Biochemist: What surface of the target does the binder cover? The target is a rubrerythrin diiron-binding domain-containing protein from Carboxydothermus, with this sequence: MNLDKLVEMLDKALKDEKEAELFYTEVLKATNDYLVREAFVEARHDEREHIVKISDLYRDLTGKSPVITGVLPEKVTNIKEAVQKAIKGEEAAIRDYLEIINYSTLEKVDRVIYEIRNDEIVHLEKFQALYHTL

The starting binder is: MSERSSRSAALIVALMALVARRIRTGDGDDDDDIEEALEELATQGSPEDARRARKLREAYRRSR

Co-folded model of the target and the binder:
């Protein structure tokens, strides 16, 4: 296991989590639909917690705080399309986190990333069900 | 916004989660709870929640 590569994977995950958090915020700004809002408020809360957890891992491995830059929110123009994009983003996150777990040989990294990945699976399930109501 | 029932809103949120898990896993352990919630929303839910429950029923039936 190459530590520099693991750190790079965590850095990418942080950027992806921040992008998702910003995107979910844009969805929340775009609608008053309580069912949509319930799913996205919960997911955004989890994404914020994931940023903290991954940043702690990054700091443990490097002795430095990560820098999350170059992330811009995706525009929301259609709620049904936004939910589709959220589904695709969650699917990608689930795959990317499995890749980190398979690459890492560090028990603490694997344990934390496994928990995060489980949250993403719940998000995917909720977004898929939500999509059917739209 | 309908004030028909906080129970209706809570029930549709729970139903959404149960159907999502059913679709993903194929696991039928929650089927009785799903069917009970669908029936209650269809007969007692707000018009909007009943409409959504019907759409969730369609997705649920396809996952069976």
């Amino acid at each position: 296991m190459n530590l520099d590569k693991l750190v790079e994977m965590l850095d990418k995950a942080l950027k992806d989590e921040k992008e998702a958090e910003l995107f979910y915020t844009e969805v929340l700004k775009a609608t008053n639909d309580y069912l949509v809002r319930e799913a996205f408020v919960e997911a955004r809360h989890d994404e914020r917690e994931h940023i903290v957890k991954i940043s702690d891992l990054y700091r443990d491995l490097t002795g430095k705080s990560p820098v999350i830059t170059g992330v811009l929110p995706e525009k929301v123009t259609n709620i049904k399309e936004a939910v589709q994009k959220a589904i695709k983003g969650e699917e990608a996150a689930i795959r990317d986190y499995l890749e980190i777990i398979n690459y890492s040989t560090l028990e603490k990294v694997d344990r934390v990333i496994y928990e995060i990945r489980n949250d993403e699976i719940v998000h995917l399930e909720k977004f898929q069900a939500l999509y059917h109501t739209l | 916004m309908s004030e028909r029932s906080s129970r209706s809103a809570a029930l549709i949120v729970a139903l959404m989660a149960l159907v999502a898990r059913r679709i993903r896993t194929g696991d039928g352990d929650d089927d009785d709870d799903i069917e009970e919630a669908l029936e209650e929303l269809a007969t007692q839910g707000s018009p909007e929640d009943a409409r959504r429950a019907r759409k969730l029923r369609e997705a649920y039936r396809r996952s069976r």

Structural biologist: Its first and third helices cover two stretches of the target, Asp33 to Glu38 and Ile121 to Thr133. Target Leu35, Ala129 and Leu130 offer nonpolar surface, with Asp33 and Glu125 as acidic partners. Every structure and binding effect here is inferred by computation, not observed.

Biochemist: In the binder's first helix, Ala9 touches target Tyr34, Met16 that nonpolar surface, and Ala20 target Glu125. Is binding diminished in a variant with Ala9 to Val, Met16 to Thr and Ala20 to Pro?

Structural biologist: Yes, predicted binding is diminished, and no reliable pose emerges. Proline disrupts helices and threonine has less nonpolar reach than methionine, but neither is isolated as the cause.

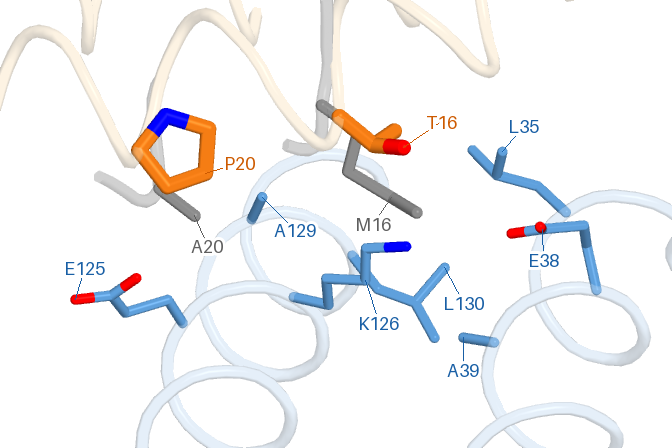
Met16 to Thr and Ala20 to Pro near target Leu35, Glu125 and Leu130, with old side chains gray, new ones orange and target residues blue. The close-ups each come from a single predicted structure, whose polar contacts are dashed; some don't hold up in repeat predictions, and the text doesn't count them.

Biochemist: Binder Ala17 grazes target Lys126. What happens to affinity with Ala17 to His and Ala20 to Trp?

Structural biologist: Predicted affinity falls, with no dependable placement. Two rings replacing methyl groups may crowd the target helix.

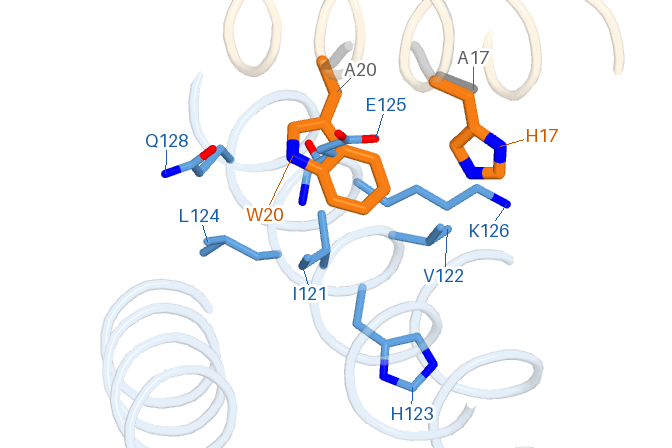
Ala17 to His and Ala20 to Trp, overlaid on the earlier pose near target Glu125 and Lys126.

Biochemist: Binder Ile12 rests on target Leu35, and Val13 on target Glu38. Do Ile12 to Phe and Val13 to Asp do anything to binding?

Structural biologist: Yes, they are predicted to weaken it, leaving the pose uncertain. Aspartate could repel Glu38, or the ring could fit poorly.

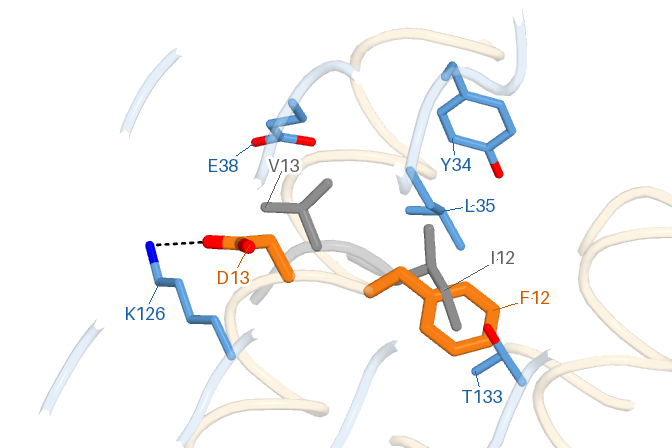
Ile12 to Phe and Val13 to Asp near target Leu35 and Glu38.

Biochemist: Could Val13 to Phe boost binding, together with Arg21 to Glu, where the arginine skims target Glu125?

Structural biologist: No, predicted binding stays about level, so the start remains the incumbent, our running best. Phe13 reaches target Leu35, Ala39, Lys126 and Leu130, while Glu21 makes no lasting contact. Binder Ile23 gains target His132, but Ile12 loses Leu35, among other shifts that may cancel out.

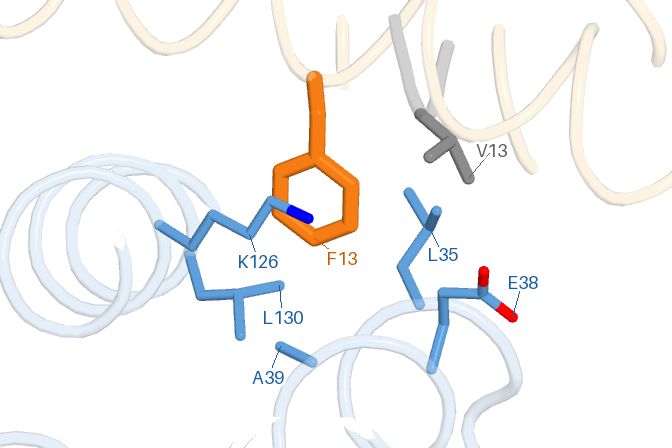
Val13 to Phe near target Leu35, Ala39, Lys126 and Leu130.

Biochemist: Binder Ile12 and Met16 share target Leu35. Is binding diminished with Ile12 to Leu and Met16 to Leu?

Structural biologist: No, it is predicted to be enhanced, and this becomes the incumbent. The partners are unchanged, so contacts don't explain it. Leucine favors helices more than isoleucine and is less flexible than methionine, and either might help.

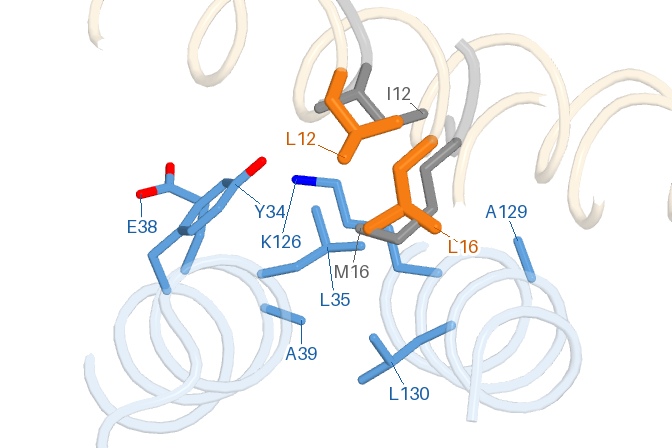
Ile12 to Leu and Met16 to Leu near target Leu35, Ala129 and Leu130.

Biochemist: Binder Arg24 forms a salt bridge with target Glu125, and Arg52, in the third helix, with target Asp33. What happens to affinity with Arg24 to Val and Arg52 to Glu?

Structural biologist: Predicted affinity falls sharply, without a trustworthy pose. Neither replacement can pair with an acid, and Glu52 may repel Asp33.

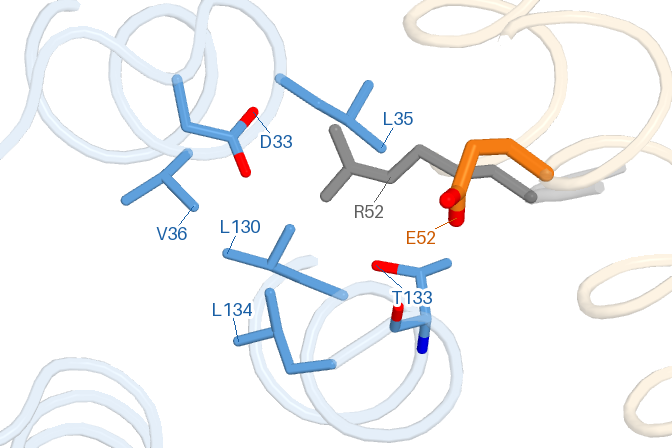
Arg52 to Glu, overlaid on the earlier pose near target Asp33, Leu35 and Thr133.

Biochemist: Binder Ala20 and Arg24 both meet target Glu125. Do Ala20 to Lys and Arg24 to Asn do anything?

Structural biologist: Yes, they greatly weaken modelled binding, and the pose is unresolved. Asparagine lacks arginine's reach and charge, and lysine may be too large for position 20.

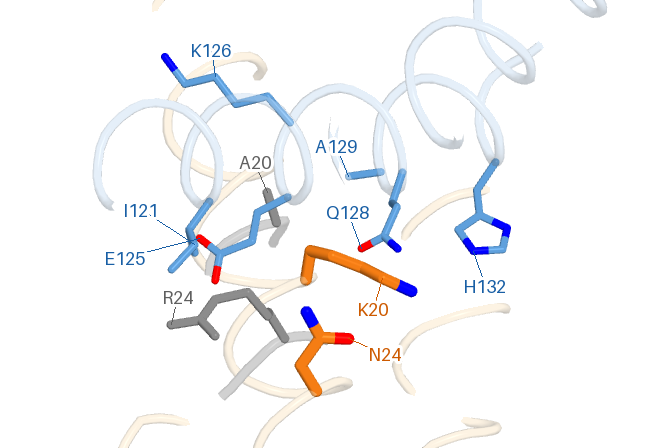
Ala20 to Lys and Arg24 to Asn near target Ile121 and Glu125.

Biochemist: Could Ala9 to Leu alone boost binding, where the alanine lies against target Tyr34?

Structural biologist: No, it is predicted to reduce binding. Leu9 still touches Tyr34, but binder Arg24 loses target Ile121. The extra bulk may nudge the helix.

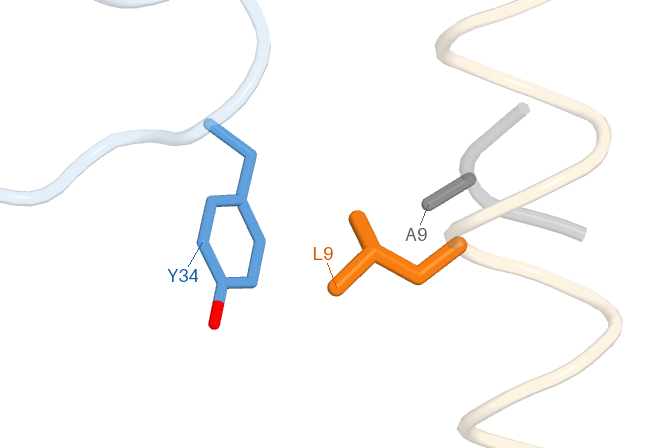
Ala9 to Leu beside target Tyr34.

Biochemist: Binder Ala59, in the third helix, touches target His132. Is binding diminished with Ala9 to Tyr and Ala59 to Asn?

Structural biologist: Yes, diminished in the prediction. Both keep their partners, so the contacts offer no explanation, though position 9 may again prefer something small.

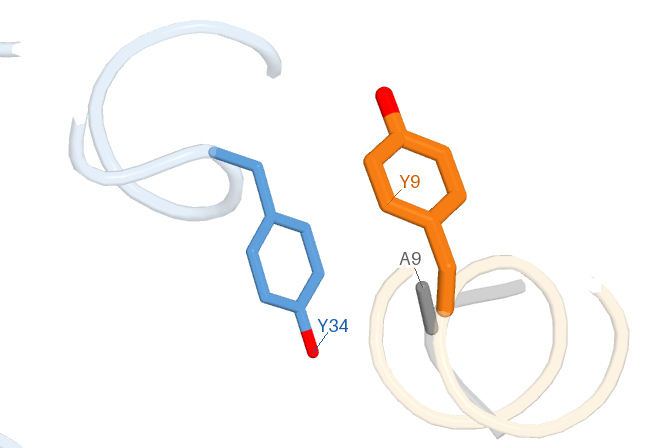
Ala9 to Tyr beside target Tyr34.

Biochemist: Binder Leu12 meets target Leu35, and Leu56 covers target Ala129 and Thr133. What happens with Leu12 to Ile and Leu56 to Ala?

Structural biologist: Predicted affinity drops steeply, with no credible pose. The start accommodated Ile12, so I suspect the nonpolar bulk lost at 56, though that isn't isolated.

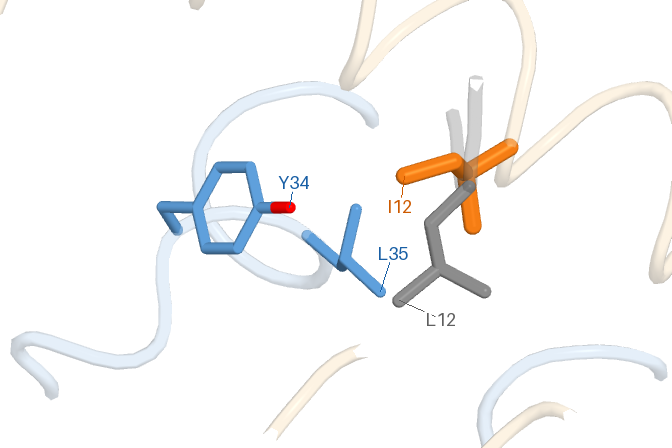
Leu12 to Ile near target Tyr34 and Leu35.

Biochemist: Binder Val13, Ala17 and Ala59 sit by target Glu38, Lys126 and His132, respectively. Do Val13 to Phe, Ala17 to Asn and Ala59 to Leu do anything?

Structural biologist: Yes, they greatly strengthen predicted binding, giving a new incumbent. Phe13 spans target Leu35, Glu38 and Ala39, Asn17 hydrogen-bonds to Lys126, and Leu59 covers Ala129 and His132. Binder Glu58 gains a hydrogen bond to His132, while Arg24 loses its salt bridge and Arg52 its hydrogen bond to target Thr133. Broader packing plausibly helps, but no one substitution earns the credit, and Phe13 appeared earlier in a neutral variant.

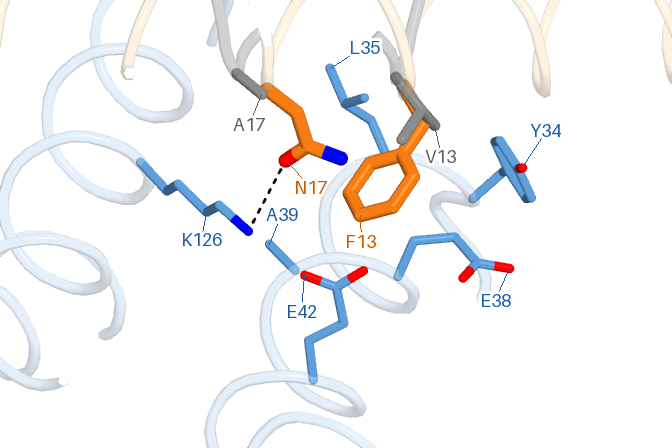
Val13 to Phe and Ala17 to Asn near target Leu35, Glu38, Ala39 and Lys126.

Biochemist: Binder Leu12 still leans on target Leu35, and Arg51 brushes target Thr133. Could Leu12 to Ala with Arg51 to Lys boost binding?

Structural biologist: No, predicted binding is much reduced. Ala12 scarcely reaches Leu35, and Lys51 has no stable partner. Lost nonpolar packing seems the likelier cause.

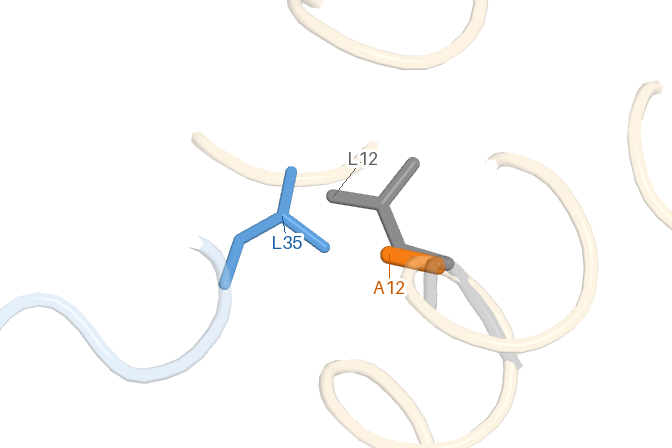
Leu12 to Ala beside target Leu35.

Biochemist: Binder Ile23, in the first helix, only grazes target Glu125. Is binding diminished with Ile23 to Arg?

Structural biologist: No, modelled binding is enhanced, and this is the new incumbent. Arg23 forms a salt bridge with Glu125, and binder Leu16 gains target Lys126. The arginine probably restores the charge pairing that Arg24 had given up.

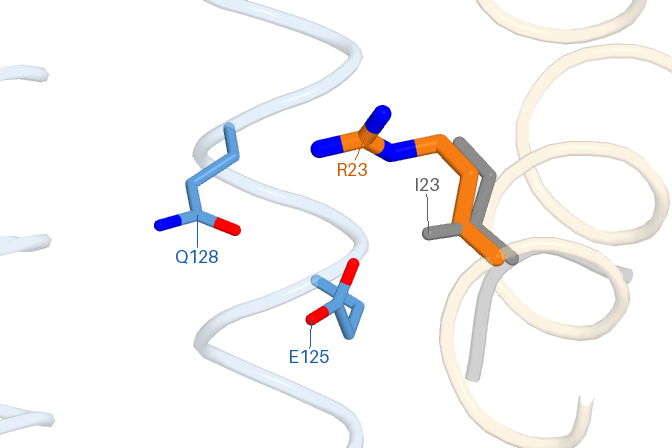
Ile23 to Arg near target Glu125 and Gln128.

Biochemist: Binder Ser6 has no regular partner, and Ala9 still touches target Tyr34. What happens with Ser6 to Gln and Ala9 to Leu?

Structural biologist: Predicted affinity falls markedly, and the placement is unreliable. Leu9 is suspect, having already been unfavorable alone.

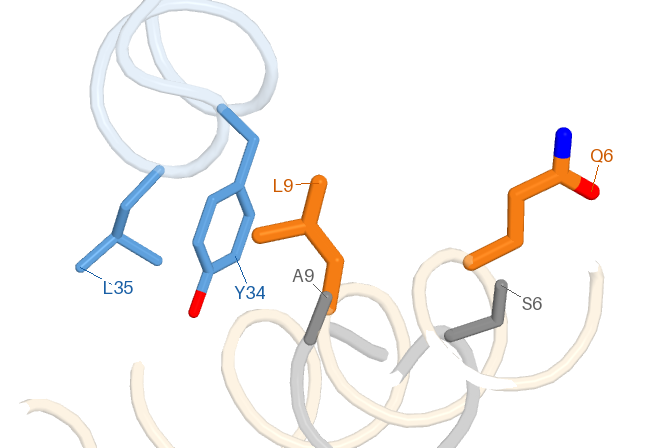
Ser6 to Gln and Ala9 to Leu, overlaid on the earlier pose near target Tyr34 and Leu35.

Biochemist: Binder Glu48, in the third helix, also lacks a target partner. Do Ser6 to Gln and Glu48 to Ile do anything?

Structural biologist: Not really, the prediction is about neutral and the incumbent stays. Neither new side chain engages the target, which may be why, although binder Leu16 loses target Lys126.

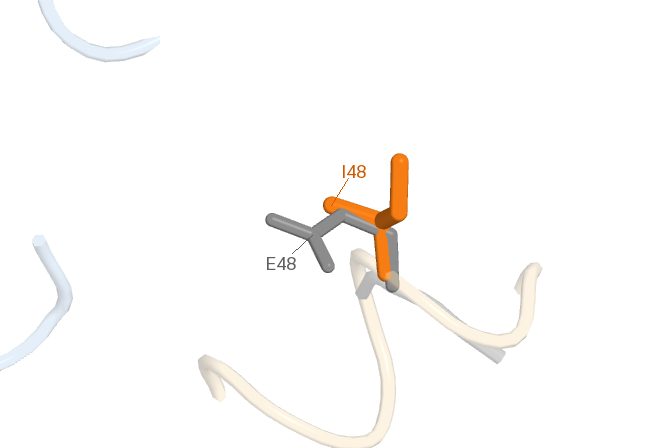
Glu48 to Ile, with no target residue near enough to draw.

Biochemist: Could Ala9 to Leu, beside target Tyr34, boost binding when paired with Glu48 to Ile?

Structural biologist: No, it likely reduces binding in the model. Leu9 keeps Tyr34, Ile48 stays clear of the target, and binder Lys55 loses a backbone hydrogen bond with target His132. Since the other two substitutions were neutral together, Leu9 looks like the common liability.

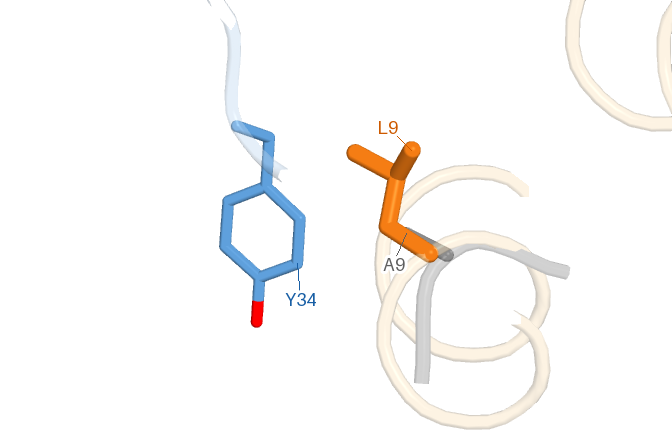
Ala9 to Leu next to target Tyr34.

Biochemist: Binder Arg52 pairs with target Asp33 and lies across Leu35 and Thr133, while Arg62 skims target His132. Is binding diminished with Arg52 to Gln and Arg62 to Lys?

Structural biologist: Yes, predicted binding is greatly diminished. Gln52 retains only Thr133, Lys62 has no persistent contact, and binder Leu16 loses target Lys126. Removing arginine's charge and reach at 52 probably matters most.

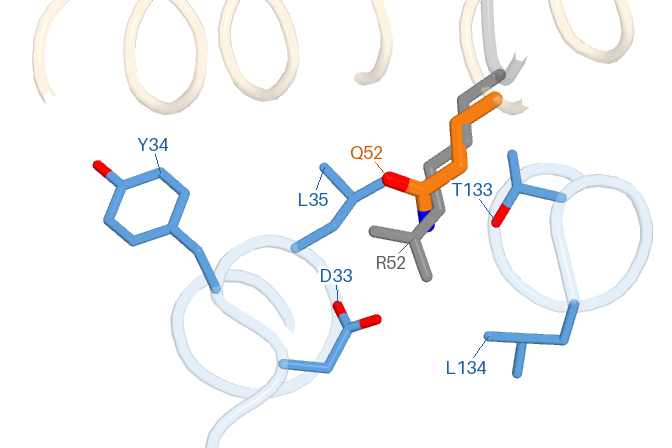
Arg52 to Gln near target Asp33, Leu35 and Thr133.

Biochemist: Which design comes out best overall?

Structural biologist: The incumbent carrying Leu12, Phe13, Leu16, Asn17, Arg23 and Leu59. It has a confidently modelled interface and is predicted to bind far better than the start. Its sequence is: MSERSSRSAALLFALLNLVARRRRTGDGDDDDDIEEALEELATQGSPEDARRARKLRELYRRSR

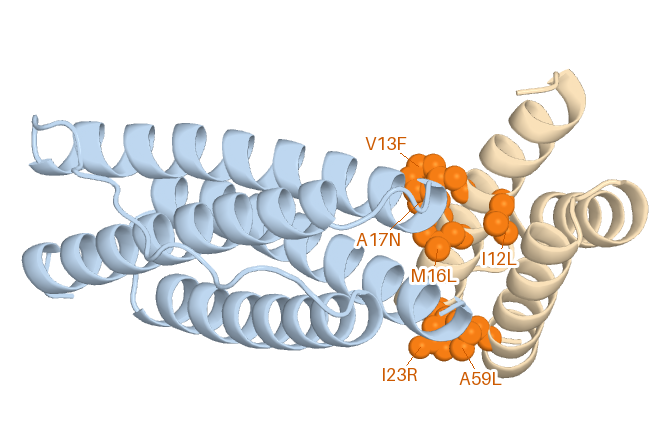
The final complex, with the target pale blue, the binder pale orange and side chains that differ from the start as orange spheres.

Biochemist: So what does this target want from a binder?

Structural biologist: The predictions favor a nonpolar center, with binder Leu12, Phe13 and Leu16 around target Leu35, and Leu56 and Leu59 over target Ala129. At the edges, they favor arginines at binder positions 23 and 24 for target Glu125 and at 52 for target Asp33, with Asn17 hydrogen-bonding to target Lys126. They disfavor enlarging binder Ala9. On less direct evidence, from combined substitutions, they also argue against bulk or proline at 20, aspartate at 13, alanine at 12 or 56, and removing the positive charge at 24 or 52.